# Swapping side chains on a minibinder for Enterococcus signal peptidase I

Our target was signal peptidase I from Enterococcus: MYIWANGQLQKKKKKGPYIFICLLLCVVFTYSLHRYHFHQVTGTSMEDTLVNGNIVIVDKFSSLTRYSIIAIQRSSTDEIVKRIIGIPGDSIKVHENELTLHLGNEPHSPTEIFRLSPEAVAQMNHLTYLPENTYFVLGDNPDISEDSRTFGLVSHSRILGKVIFK

We began with this minibinder: MRYEVTLYLEDRNGNRLPRRRIYLDFPERPSLYELHKYVRRYARELYRQEGVLVYAFRIRRVD

Every structure and every effect on binding here was predicted by computer, not measured.

## V54L+A56S

The variant V54L+A56S was predicted to bind far worse, and no reliable complex emerged. On the binder's third strand, Val54 had only grazed the target's Pro110, while Ala56 had rested against its Thr111 and Ile113. A polar serine may suit that greasy contact poorly, though the larger leucine could also be responsible.

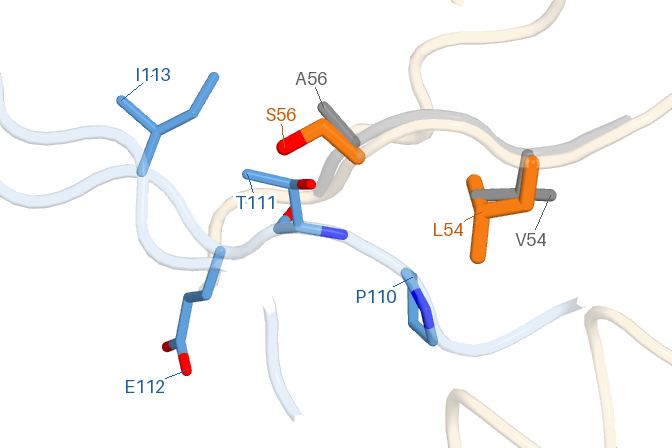
V54L and A56S overlaid on the earlier pose near target Pro110 to Ile113, with old side chains gray, new ones orange and target residues blue. Throughout, dashed lines are the polar contacts of just the one model drawn; the text goes by what most predictions agree on, which may be fewer bonds.

## R40F+R58E

With R40F+R58E, predicted affinity rose. In the binder's helix, Phe40 gave up arginine's hydrogen bond to the backbone of target Leu103 but still lay against Pro110, a natural partner for an aromatic ring. On the third strand, Glu58 stayed against target Ile113 and traded a salt bridge with Glu98 for one with Arg115. Either swap could explain the gain, and we carried both forward.

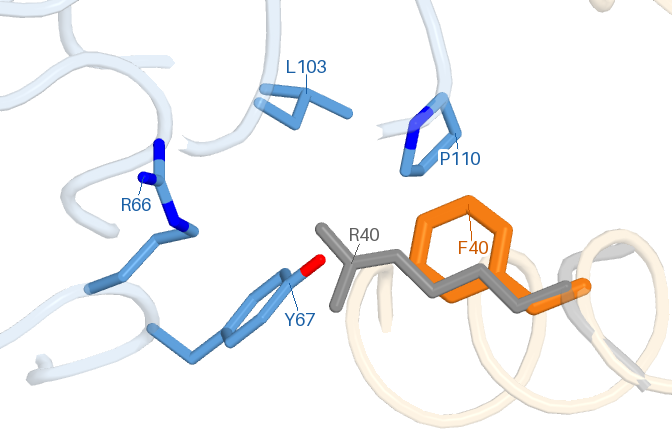
R40F beside target Tyr67, Leu103 and Pro110.

## E28R+Y38E

E28R+Y38E ranked better and became the best design so far. Neither binder position, one in a loop and one in the helix, touched the target steadily before or after, so the contacts leave this gain unexplained.

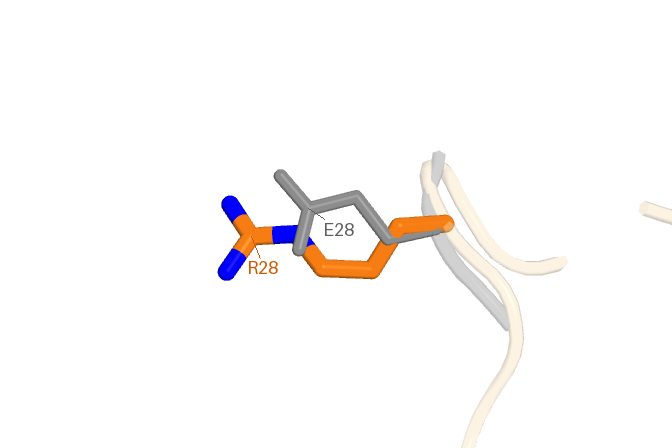
E28R, with no target residue close enough to draw.

## Y8I+S31E+F40I+F57Y

For Y8I+S31E+F40I+F57Y, predicted affinity fell sharply, and the binder had no convincing placement. Its Tyr8 had leaned on target Ile113, Phe40 on Pro110, and Phe57 on Thr111 and Glu112, while Ser31 was peripheral. Changing those rings together may have disrupted the fit along the target's strand.

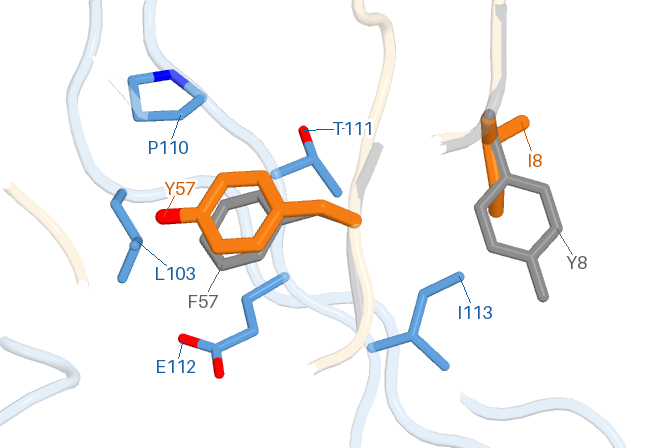
F57Y and Y8I on the earlier pose, near target Leu103 and Pro110 to Ile113.

## R29H+L32W+F40M+A56N

R29H+L32W+F40M+A56N was expected to be a much weaker binder, with no trustworthy pose. Binder Arg29 had formed salt bridges with target Glu47 and Asp48, which a mostly neutral histidine would struggle to replace. Tryptophan may also have crowded binder Leu32's seat against target Ile85 and Leu138. The other swaps altered contacts too, so we cannot single one out.

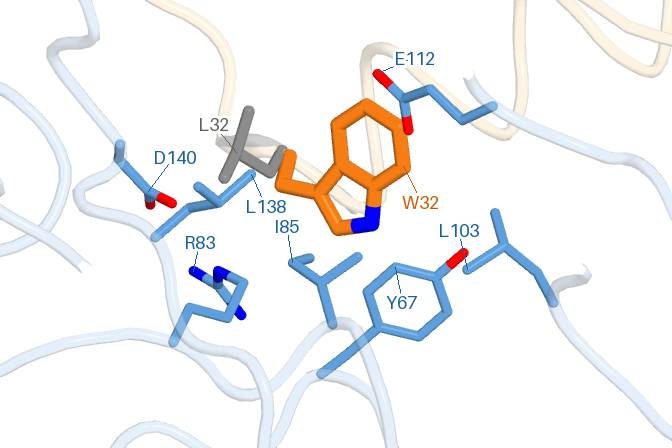
L32W on the earlier pose, among target Ile85, Leu138 and Asp140.

## L32Q+R61K

L32Q+R61K left predicted affinity about level and was not kept. Binder Gln32, close to leucine in size, still fitted against target Ile85 and Leu138 and kept the backbone hydrogen bond to Asp140. Binder Lys61 preserved the salt bridge to target Asp143, which binder Arg29 now reached too. Retaining size and charge may explain the tolerance.

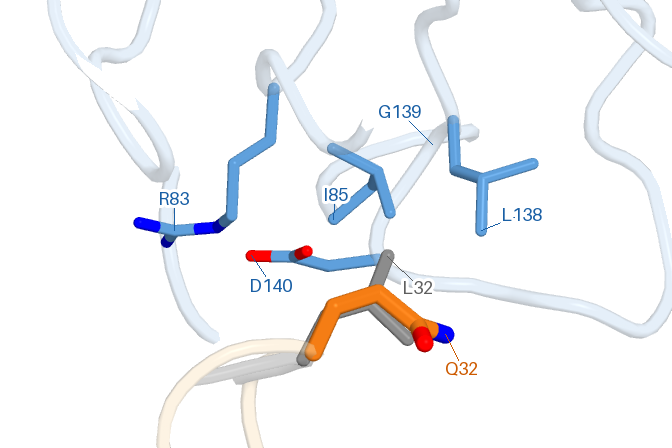
L32Q beside target Ile85, Leu138 and Asp140.

## H36E+F57M+I59K+R61I

H36E+F57M+I59K+R61I ranked far worse, and its position on the target was uncertain. The binder's His36 had hydrogen-bonded to target Tyr67 and Glu112, so glutamate there would plausibly face a like charge. The other swaps reshaped the binder's third strand and removed the charge that had paired with target Asp143.

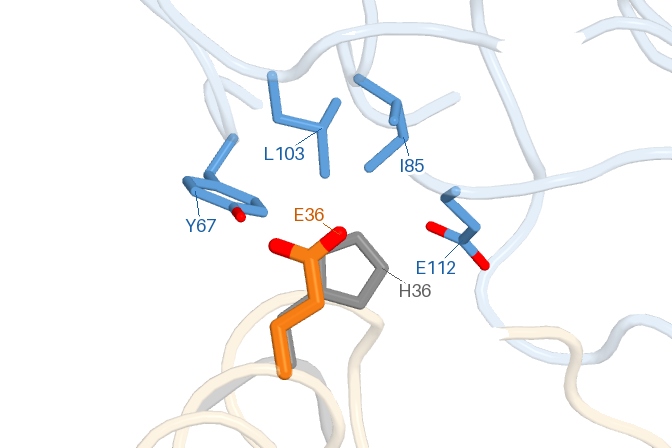
H36E on the earlier pose, facing target Tyr67 and Glu112.

## H36W+R61Y

H36W+R61Y was also predicted to bind far worse, without a dependable complex. Tryptophan may be too bulky for binder His36's place against target Tyr67, Ile85 and Glu112, and tyrosine cannot form binder Arg61's salt bridge.

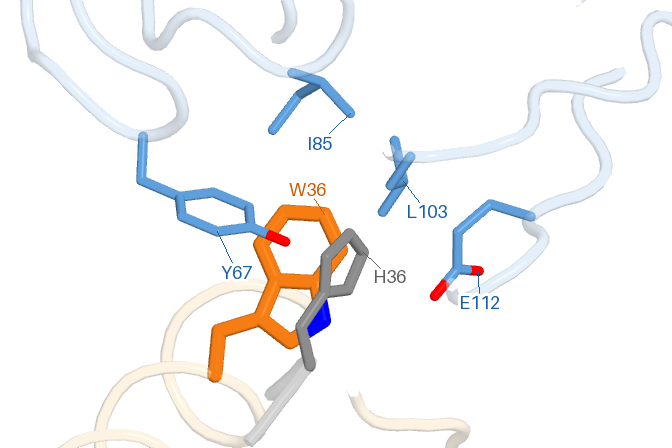
H36W near target Tyr67, Ile85 and Glu112.

## S31D+Y55N

Predicted affinity fell with S31D+Y55N. The binder's loop gained a salt bridge from Asp31 to target Arg83, but neighboring Leu32 lost its backbone hydrogen bond to target Asp140. Binder Asn55, like the tyrosine, merely brushed target Thr111. Perhaps the new ion pair cost more in local fit than it repaid.

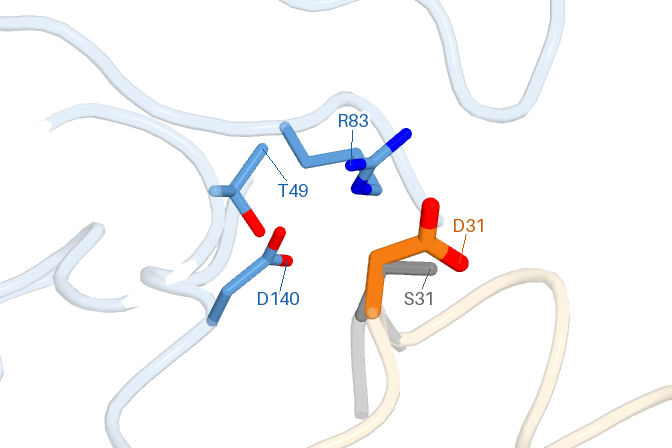
S31D beside target Thr49, Arg83 and Asp140.

## R29W+F57Y

R29W+F57Y ranked far worse. Binder Trp29 still touched target Asp48, but arginine's salt bridges and backbone hydrogen bond in that acidic loop were gone. Binder Tyr57 kept the strand pairing and added a hydrogen bond to target Glu112. The contacts point toward the lost arginine, although the tyrosine may have carried its own cost.

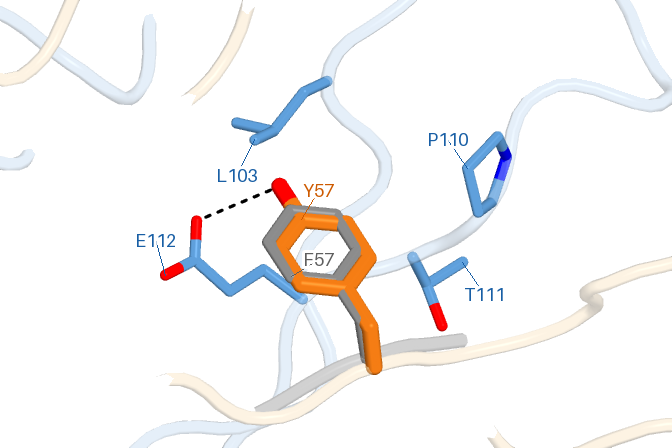
F57Y beside target Leu103, Pro110, Thr111 and Glu112.

## I59E+R61K

I59E+R61K was expected to be a weaker binder. The binder's Glu59 put a negative charge close to target Glu112, while Lys61 kept the salt bridge to Asp143. Since R61K had appeared earlier without a net loss, repulsion is the likelier cause.

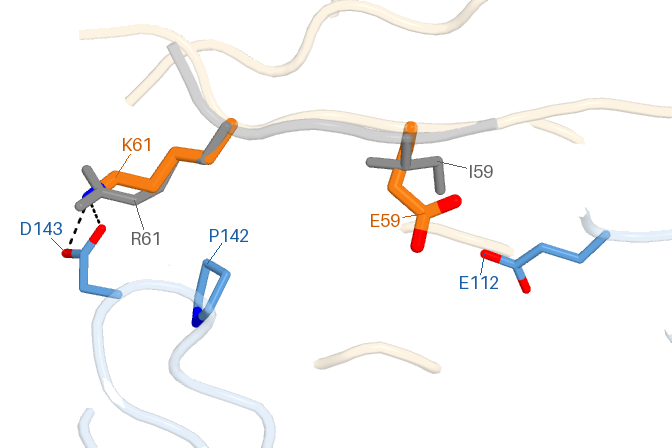
I59E and R61K near target Glu112, Pro142 and Asp143.

## F40Y+R61Q

F40Y+R61Q ranked about the same and was set aside. Binder Tyr40 kept a ring against target Pro110. Binder Gln61 touched target Asp143 without a salt bridge, and binder Arg29 lost its bridge to Asp48. Apparently, neither ion pair was indispensable here.

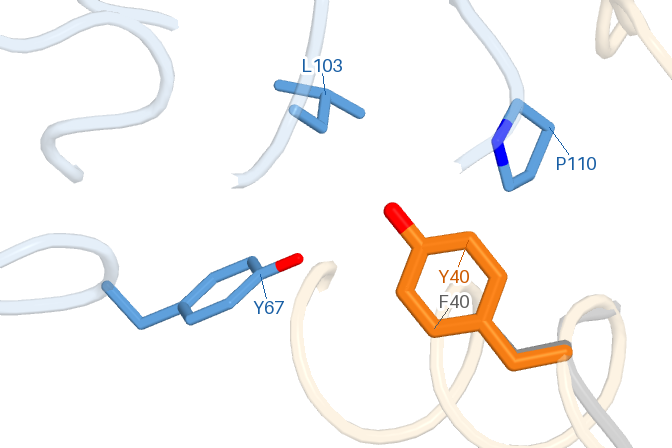
F40Y beside target Tyr67, Leu103 and Pro110.

## S31A+F57L

With S31A+F57L, predicted affinity dropped steeply. Binder Ala31 made the same glancing contacts as serine. Binder Leu57 kept its backbone hydrogen bonds to target Thr111 and Ile113 but no longer packed against Thr111, and binder Glu58 slipped off Ile113. A looser fit between the strands may have contributed.

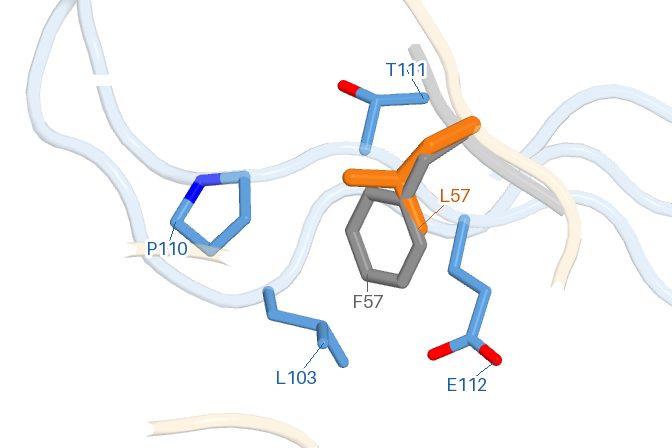
F57L near target Pro110, Thr111 and Glu112.

## Y33F+F57V

Y33F+F57V was predicted to bind about as well as the best design so far, which stayed in place. Binder Phe33 lay against target Tyr67 without needing a hydroxyl. Binder Val57 made the same contacts as leucine had, so lost packing on target Thr111 cannot alone explain the previous drop. Valine's preference for strands may have helped.

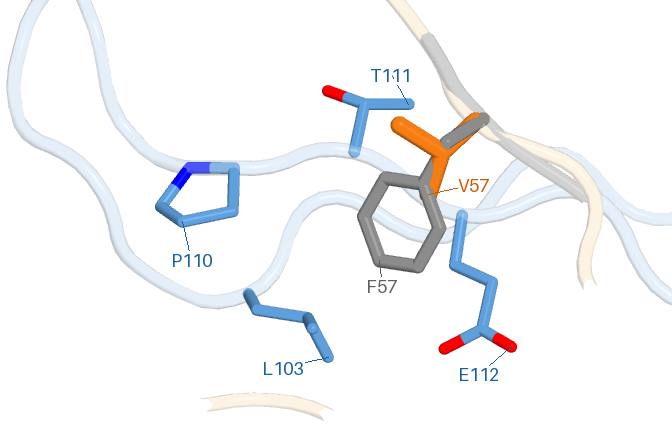
F57V near target Pro110, Thr111 and Glu112.

## Y55D+F57Y+E58Y+R61K

Y55D+F57Y+E58Y+R61K ranked far worse. Along the binder's third strand, Asp55 gained backbone pairing with target Thr111, Tyr57 hydrogen-bonded to Glu112, and Lys61 held Asp143. Binder Tyr58, however, lost the salt bridge to target Arg115. That loss may matter, but Tyr57 was again a suspect.

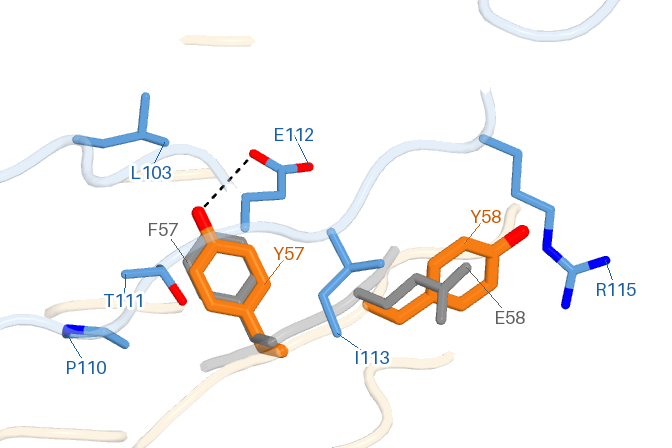
F57Y and E58Y along target Pro110 to Ile113 and Arg115.

## Y42R+A43I+L53Y+D63G

Y42R+A43I+L53Y+D63G was predicted to bind better and became the best design so far. None of these binder positions had touched the target steadily, and afterward only Tyr53 grazed its His108. The swaps may have subtly adjusted the binder's helix and strand, but direct contacts explain little.

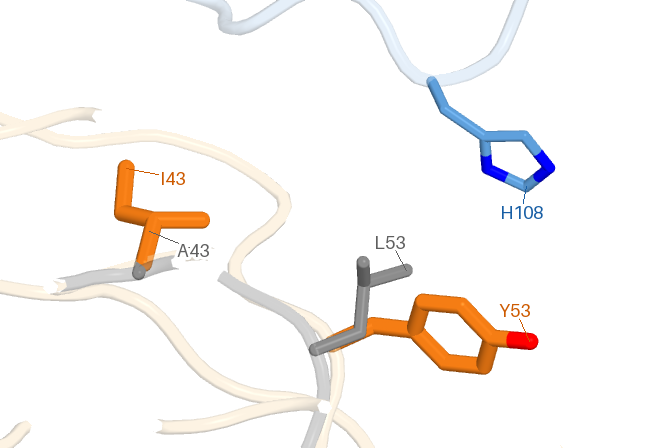
L53Y and A43I, with target His108.

## Y33M+H36I+F40W+Y55H

Y33M+H36I+F40W+Y55H was expected to be a far weaker binder, and it docked differently. Binder Met33 moved from target Tyr67 to Ile85, Leu138 and Asp140, Trp40 left Leu103 and Pro110, and His55 reached Thr65. Binder Ile36 could not make histidine's side-chain hydrogen bonds, which may have helped orient the helix.

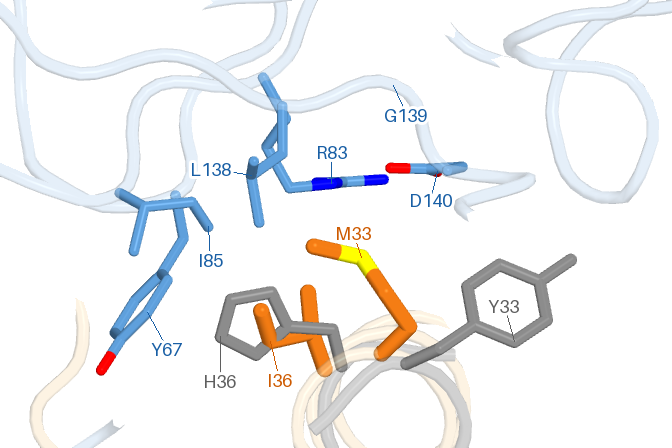
H36I and Y33M near target Tyr67, Arg83 and Ile85, with the old binder overlaid on the new pose.

## H36Q+Y53H

H36Q+Y53H ranked far worse, yielding no credible pose. Binder Tyr53 had only skimmed target His108, so suspicion falls mainly on losing binder His36. Glutamine can form hydrogen bonds, but may lack the shape to fit between target Tyr67 and Glu112.

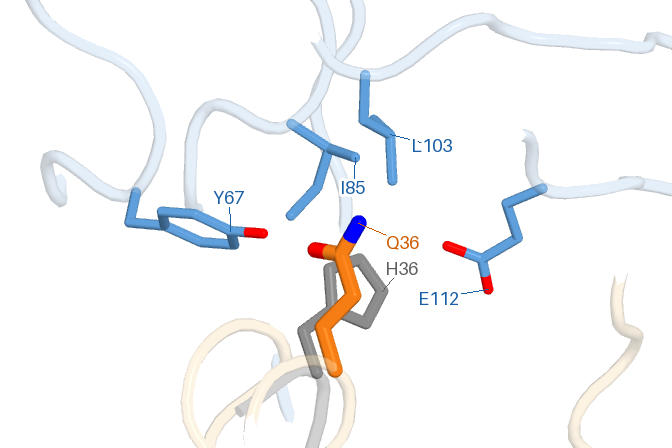
H36Q on the earlier pose, near target Tyr67, Ile85 and Glu112.

## What this target wants

The best design overall combined R40F+R58E, E28R+Y38E and Y42R+A43I+L53Y+D63G. It was predicted to bind far better than the start, with a confidently modelled interface.

Here is its sequence: MRYEVTLYLEDRNGNRLPRRRIYLDFPRRPSLYELHKEVFRRIRELYRQEGVYVYAFEIRRVG

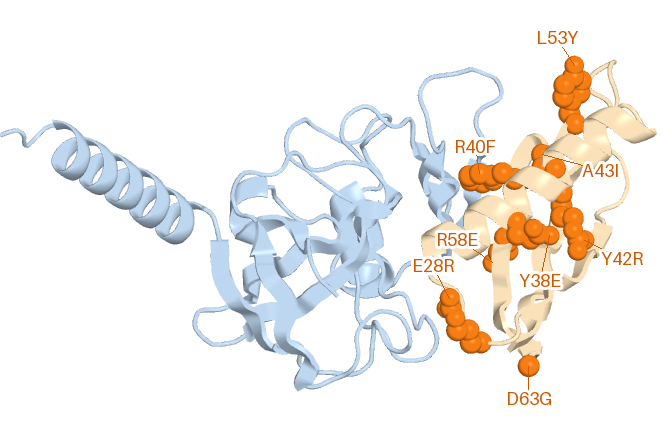
The final complex, with the target pale blue, the binder pale orange and changed side chains as orange spheres.

So what did the predictions favor? In the binder's helix, they favored His36, hydrogen-bonded to target Tyr67 and Glu112. Every variant replacing it ranked far worse, though none changed it alone. Around it, they favored a leucine-sized residue at 32 against target Ile85 and Leu138, and phenylalanine or tyrosine at 33 and 40, facing Tyr67 and Pro110 respectively.

They also favored a binder strand paired with target Thr111 and Ile113, with small Ala56, phenylalanine or valine at 57, and Glu58 reaching target Arg115. Nearby, binder Tyr8 covered target Ile113. Binder Arg29 suited the target's acidic loop at Asp48, while position 61, facing Asp143, tolerated lysine or glutamine as well as arginine.

The predictions argued against acidic side chains near target Glu112, tryptophan at binder positions 29, 32, 36 and 40, and tyrosine or leucine at 57, though each warning comes from combined swaps. An added hydrogen bond or salt bridge did not guarantee better predicted binding, and some gains came from positions with little or no target contact.